The starting design is a 115-residue nanobody against a bacterial probable Fe(2+)-trafficking protein.

Target: MSRTVMCRKYHEELPGLDRPPYPGAKGEDIYNNVSRKAWDEWQKHQTMLINERRLNMMNAEDRKFLQQEMDKFLSGEDYAKADGYVPPSA

Starting binder: QLQLVESGGGLVQAGGSMRLSCAASRNIINYSVGWHRQAPGKQRELVAKIFFGSTYYADSVKGRFTISRDNTKNTVYLQMNSLKVEDTAVYYCAAIILFSDVPYWGQGTQVTVSS

The predicted pose of the binder on its target:
């Protein structure tokens, strides 16, 4: 049986990646929590961003931008956390 | 640890062609891989880079150089056509991954274009 994960983006069990895409904690997080479907969609989106914005992976600010865009794209929880953070009545 | 080994350099006549190879010690599918060159007395400059389906070429080489990758061989190529004397330089392969601030560099391969 193929390996599945509870996909963070789609909130359902979906086929996962065969191996972590990056070394370290970030790679393990994606491996355990992001489906192959969501990851493949991100790869296409990342390529578009790099081309449209002419991003340079040797530039730290451009890497930071891509990291932030990855987190937004792959998270089903980022906007839920931001949206679910309704300020308590002051 | 990622090791990069460049090969394919040498002496070539102006107008000729040459193909450089950058062999990686492990899978590089998630790395941005680029070719840089440094001519004597000049700063190192990016020549071409590839990341998945995204490529970039410096204006000085557009239409003459082609970067490609073979992920089954962990190798990135730079096909250089219509070579000019000003393409003479040491060519370096570099690879960087999104969550690292330190790129990996090869040792370089000399390309000499004679008139």
């Amino acid at each position: 049986m193929s390996r599945t994960v509870m996909c963070r983006k789609y909130h359902e069990e979906l086929p996962g990646l065969d191996r972590p895409p990056y070394p370290g904690a970030k790679g393990e997080d994606i491996y355990n929590n992001v489906s192959r479907k969501a990851w493949d969609e991100w790869q296409k989106h990342q390529t578009m961003l790099i081309n449209e914005r002419r991003l340079n992976m040797m530039n730290a600010e451009d890497r930071k931008f891509l990291q932030q865009e990855m987190d937004k794209f792959l998270s089903g929880e980022d906007y839920a956390k931001a949206d679910g953070y309704v300020p308590p009545s002051a | 640890q990622l090791q990069l080994v460049e090969s394919g350099g040498g002496l070539v006549q102006a107008g000729g062609s040459m193909r450089l190879s950058c062999a990686a010690s492990r899978n590089i599918i998630n790395y941005s891989v680029g070719w840089h060159r440094q001519a004597p007395g000049k700063q190192r400059e990016l020549v071409a880079k590839i990341f998945f389906g995204s490529t970039y070429y410096a204006d000085s080489v557009k239409g003459r150089f082609t970067i490609s990758r073979d992920n089954t061989k962990n190798t990135v190529y730079l096909q250089m056509n219509s070579l000019k004397v000003e393409d003479t330089a040491v060519y370096y392969c570099a690879a960087i991954i999104l969550f690292s601030d330190v790129p990996y560099w090869g040792q370089g391969t000399q390309v000499t274009v004679s008139s």

No experiment stands behind these structures or binding outcomes; all are predictions.

The binder's CDR3 lies across the target, with I96 on M57, M58 and R63, I97 on Y22, and L98 among M57, R63, L66 and Q67. Binder D101 forms a salt bridge with target R63. In CDR2, F51 rests on the target's helical Q46 and I50, and in CDR1, N30 hydrogen-bonds to the backbone of target P21. Each variant is compared with its parent, the best design so far.

## Variant 1: positions 52 and 99

Bottom line on F to L at position 52 with F to T at position 99: greatly improved predicted binding. L52 still touches target Q43. T99 keeps target Y22 and K26 but gives up Q67 and M70. Binder L98 now reaches target M70, while binder N30 leaves Y22. Smaller side chains may ease crowding, though neither mutation is tested alone. Both carry forward.

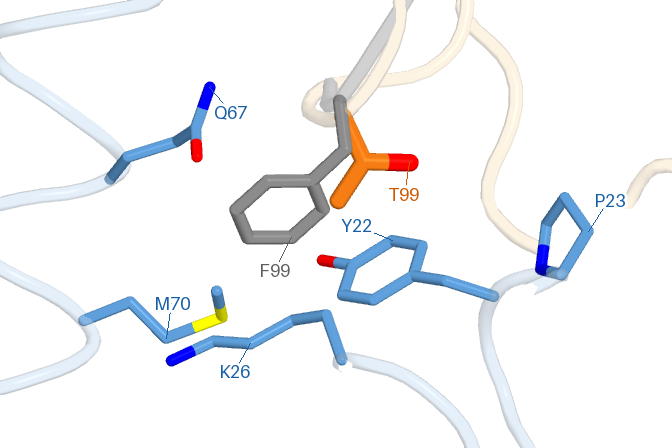
F to T at position 99, with the old side chain gray, the new one orange, and target Y22, P23, K26, Q67 and M70 blue. In every panel, a dashed line is a polar contact in that particular model; the description keeps to bonds found in a majority of the models.

## Variant 2: position 94

The binder is modified by A to V at position 94, and its predicted affinity rises. Alanine has no consistent target contact, whereas valine reaches target M58. Its two extra methyl groups probably help cover the nonpolar methionine. V94 joins the parent.

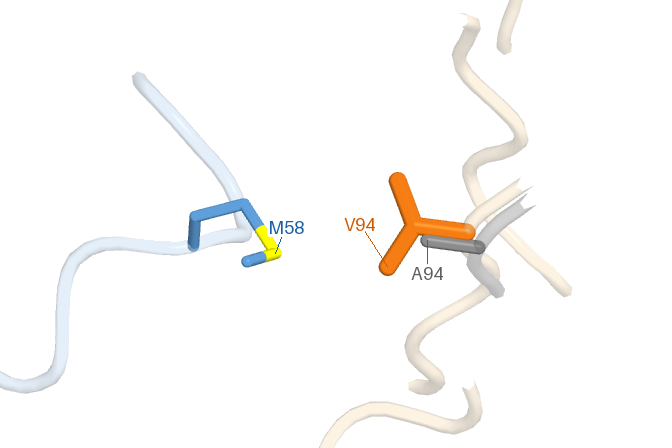
A to V at position 94, beside target M58.

## Variant 3: position 98

With L to W at position 98, the binder is expected to bind far less readily. In the parent, leucine nestles among target Y22, M57, R63, L66, Q67 and M70, and its backbone hydrogen-bonds to Q67. The variant cannot be placed reliably on the target, perhaps because the indole is too large for this site.

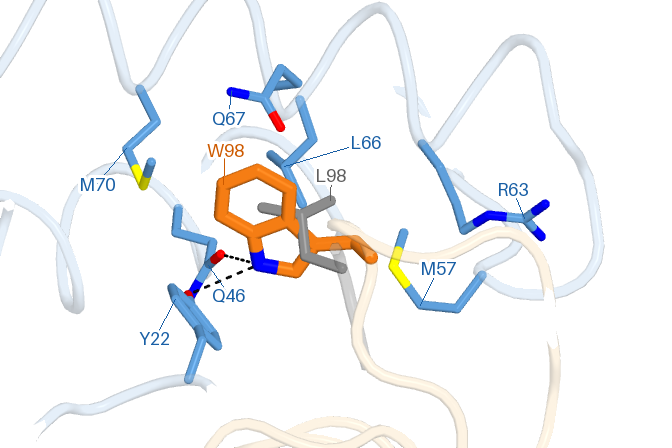
L to W at position 98, among target Y22, M57, R63, L66, Q67 and M70.

## Variant 4: position 97

I to R at position 97 makes predicted binding much weaker. Isoleucine lies against target Y22; with arginine, no dependable bound arrangement emerges. A long, charged side chain seems a poor substitute for compact hydrocarbon beside that ring.

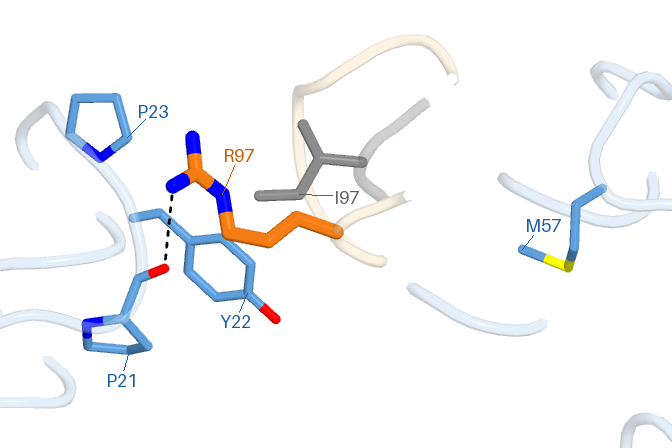
I to R at position 97, near target P21, Y22, P23 and M57.

## Variant 5: position 32

For S to Q at position 32, the modelled interface is better than the parent's. Serine only touches target M57. Glutamine keeps that contact and adds hydrogen bonds to target N56 and the M57 backbone, so its longer reach plausibly explains the gain. Binder K49 also picks up target N56, and target M57 trades contact with binder L98 for F51. Q32 carries forward.

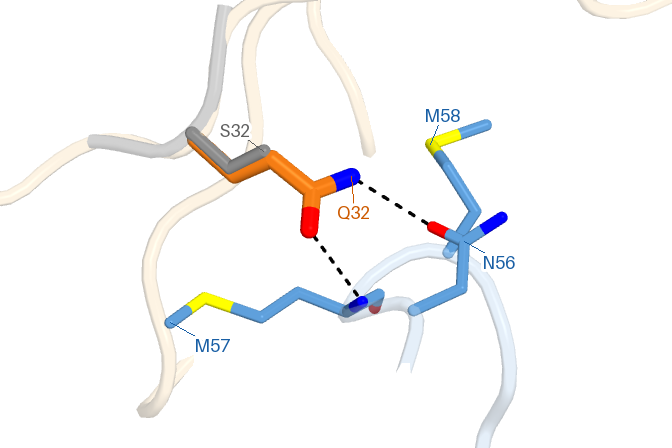
S to Q at position 32, beside target N56, M57 and M58.

## Variant 6: position 98

Bottom line on L to F at position 98: much poorer predicted binding. The ring keeps leucine's neighbours and adds target M57, and binder N30, F51 and L52 gain contacts too. However, the backbone hydrogen bond to target Q67 disappears. The ring may push the loop out of position, at a cost the added packing cannot repay.

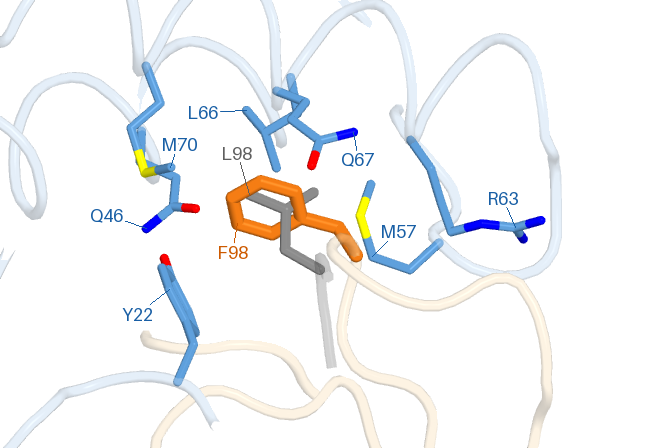
L to F at position 98, among target Y22, M57, R63, L66, Q67 and M70.

## Variant 7: positions 100 and 101

The binder takes S to F at position 100 and D to G at position 101, and its computed affinity falls sharply. The parent holds target R63 through the S100 backbone and the D101 carboxylate. The variant has no trustworthy placement. Added bulk, lost charge or glycine's flexibility could each contribute.

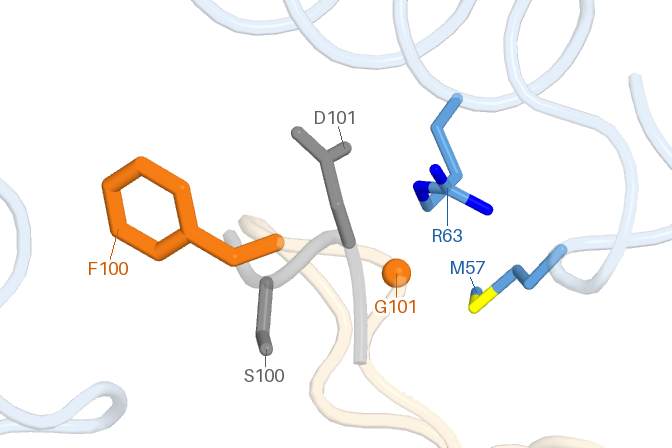
S to F at position 100 and D to G at position 101, laid onto the parent's pose beside target M57 and R63.

## Variant 8: position 100

Carrying S to W at position 100, the binder is predicted to bind far less readily. The backbone hydrogen bond to target R63 survives, tryptophan reaches target P23, and binder L98 regains target M57. These contacts do not explain the loss.

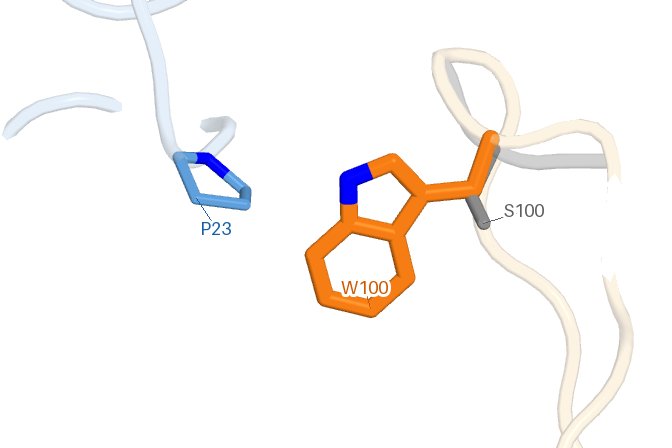
S to W at position 100, beside target P23.

## Variant 9: position 51

F to D at position 51 makes modelled binding much weaker. Phenylalanine covers target Q46, I50 and M57, while the aspartate variant finds no convincing pose. A short carboxylate is probably unable to cover this largely nonpolar patch, and costly to bury there.

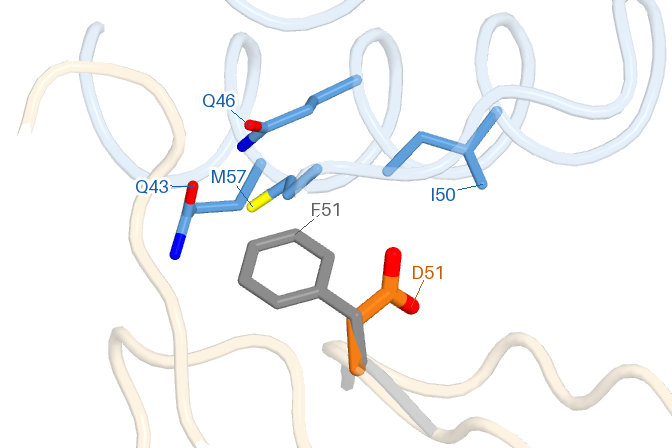
F to D at position 51, laid onto the parent's pose near target Q43, Q46, I50 and M57.

## Variant 10: position 53

For G to Y at position 53, the predicted interface is about as good as the parent's. Neither residue makes lasting contact with the target, which likely explains the indifference. The parent keeps glycine.

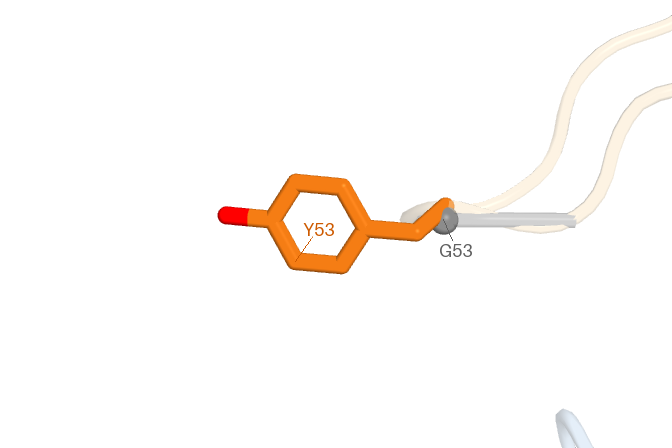
G to Y at position 53, with no target residue close enough to draw.

## Variant 11: positions 100 and 101

Bottom line on S to D at position 100 with D to R at position 101: poorer predicted binding. Both new residues hydrogen-bond to target R63 through their backbones, but the salt bridge is gone. Placing a positive charge near that arginine is a plausible cause, although the two mutations are not separated.

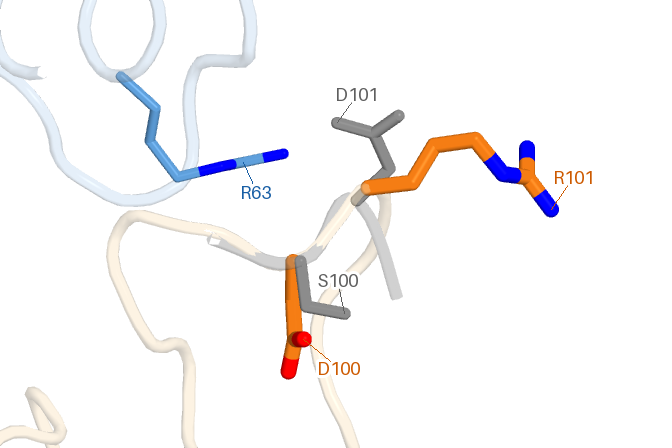
S to D at position 100 and D to R at position 101, beside target R63.

## Variant 12: positions 49 and 98

The binder is altered by K to Y at position 49 and L to W at position 98, and its expected affinity drops steeply. Tyrosine preserves lysine's hydrogen bond to the target L55 backbone and its contact with N56. Tryptophan gains a hydrogen bond to target Y22 but loses the backbone bond to Q67, while binder N30 and L52 let go of target Q43. W98 fares badly alone, so it could account for the drop; the effect of Y49 is unresolved.

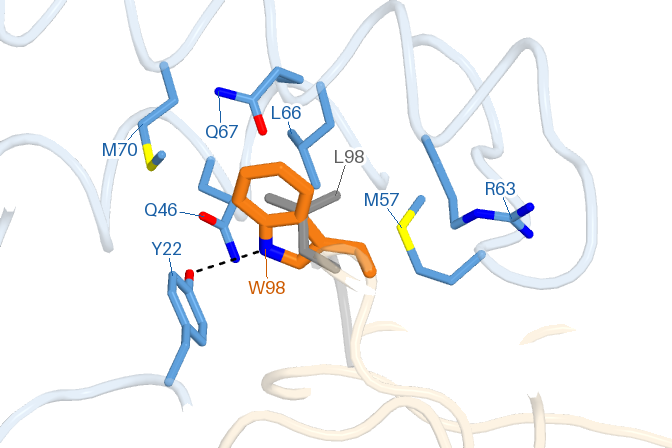
L to W at position 98, among target Y22, M57, R63, L66, Q67 and M70.

## Variant 13: positions 51 and 96

With F to D at position 51 and I to V at position 96, the binder is modelled as binding far less readily. D51 makes no stable target contact, V96 keeps target M57 and R63 but loses M58, and binder Q32 loses its hydrogen bonds. Given its result alone, D51 is the likelier cause.

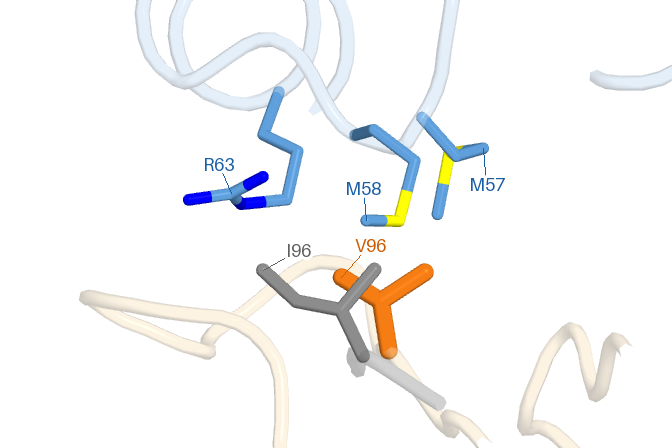
I to V at position 96, beside target M57, M58 and R63.

## Variant 14: positions 98 and 100

L to W at position 98 with S to Y at position 100 makes predicted binding much weaker. W98 again exchanges the backbone bond to target Q67 for a hydrogen bond to Y22. Y100 reaches target P23, while binder T99 leaves target K26. The result fits the earlier losses with large rings at either position.

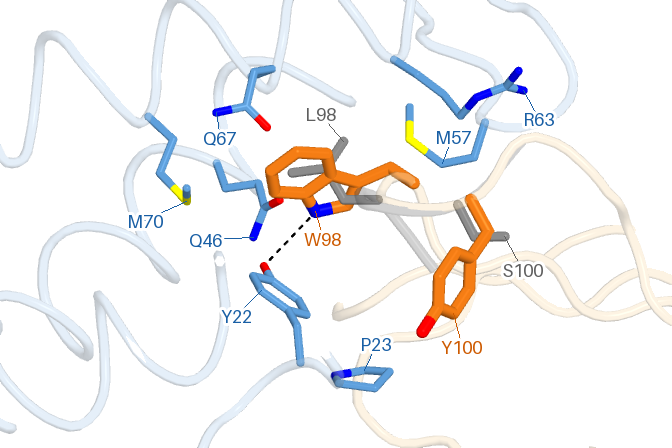
L to W at position 98 and S to Y at position 100, near target Y22, P23, R63 and Q67.

## Variant 15: position 100

For S to T at position 100, the computed interface is roughly level with the parent's. Both residues bond to target R63 through the backbone, and the extra methyl group appears to be tolerated. Serine stays.

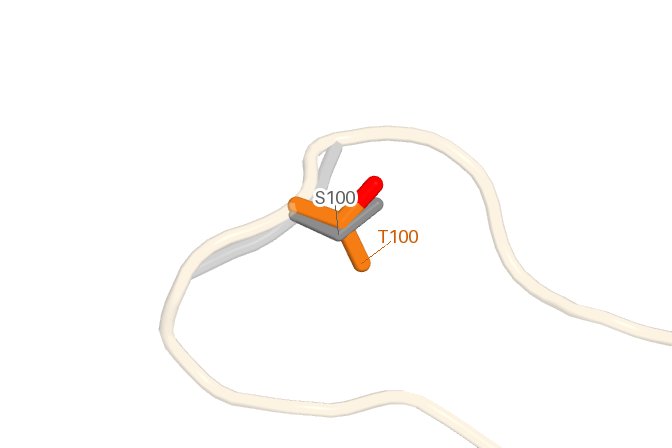
S to T at position 100, with no target residue near enough to draw.

## Variant 16: positions 54 and 101

Bottom line on S to N at position 54 with D to E at position 101: poorer predicted binding. Serine's hydrogen bond to target N51 gives way to one from asparagine to the target T47 backbone, plus contact with I50. Glutamate keeps the negative charge yet only grazes target R63. The salt bridge may depend on side-chain length, but either mutation could cause the decline.

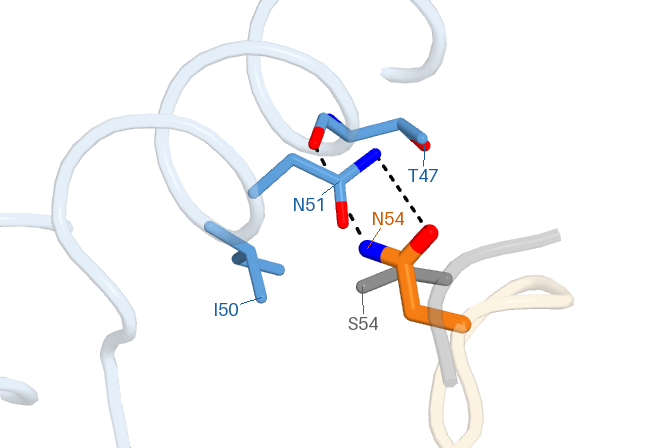
S to N at position 54, beside target T47, I50 and N51.

## Variant 17: position 96

The binder receives I to Q at position 96, and its predicted affinity holds about steady. Glutamine touches target M57, M58 and R63 as isoleucine does, perhaps through its methylene groups. The parent retains isoleucine.

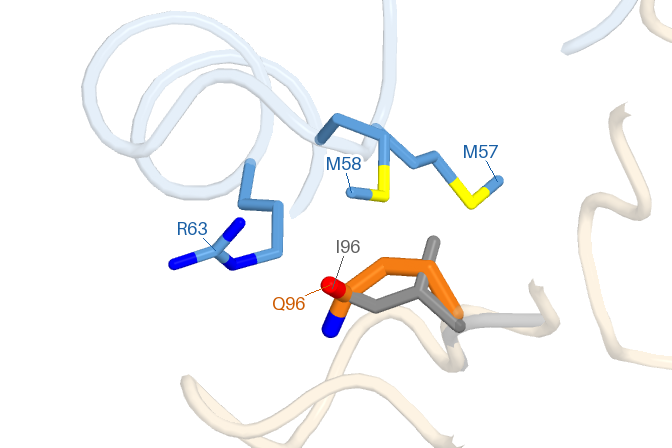
I to Q at position 96, beside target M57, M58 and R63.

## Variant 18: position 49

With K to S at position 49, the binder is expected to bind less readily. The hydrogen bond to the target L55 backbone and the contact with N56 both vanish. Serine is probably too short to span a gap that lysine and tyrosine can cross.

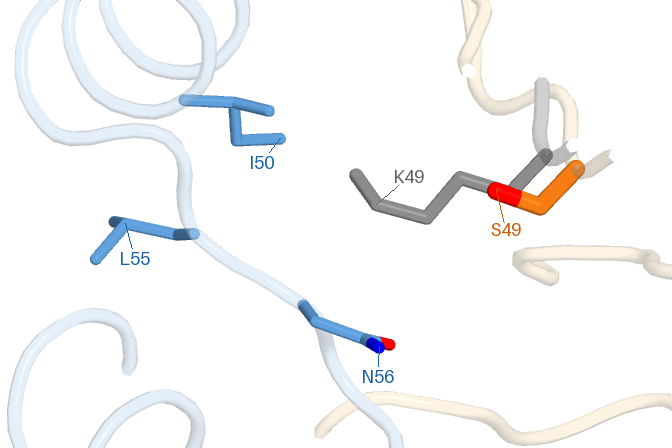
K to S at position 49, near target I50, L55 and N56.

## The resulting design

The best design is variant 5, which carries Q32, L52, V94 and T99. It is predicted to bind far better than the start, and its interface is modelled with confidence.

Final binder: QLQLVESGGGLVQAGGSMRLSCAASRNIINYQVGWHRQAPGKQRELVAKIFLGSTYYADSVKGRFTISRDNTKNTVYLQMNSLKVEDTAVYYCVAIILTSDVPYWGQGTQVTVSS

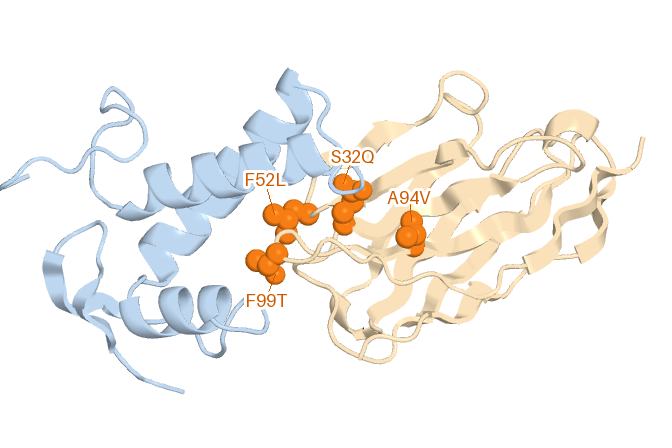
The whole final complex, with the target pale blue, the binder pale orange and the side chains that differ from the start as orange spheres.

## What this target wants

The predictions favor well-fitted nonpolar side chains at the core: leucine at binder position 98, with its backbone bonded to target Q67; isoleucine at 97 against target Y22; phenylalanine at 51 over target Q46, I50 and M57; and valine at 94 on target M58. Leucine at 52 and threonine at 99 are favored as a pair over two phenylalanines.

Around that core, they favor polar side chains long enough to reach the target's L55 to M57 loop, as binder Q32 and K49 do. Binder D101 opposite target R63 and binder S54 opposite target N51 look worth keeping, though neither is changed alone. Position 100 suits a small residue, serine or threonine, while 96 accepts glutamine and 53 accepts tyrosine without benefit.

The predictions argue against large rings at 98 or 100, aspartate at 51, arginine at 97 and serine at 49. At 98 and 100 in particular, bulkier residues touch more of the target and still give much weaker predicted binding.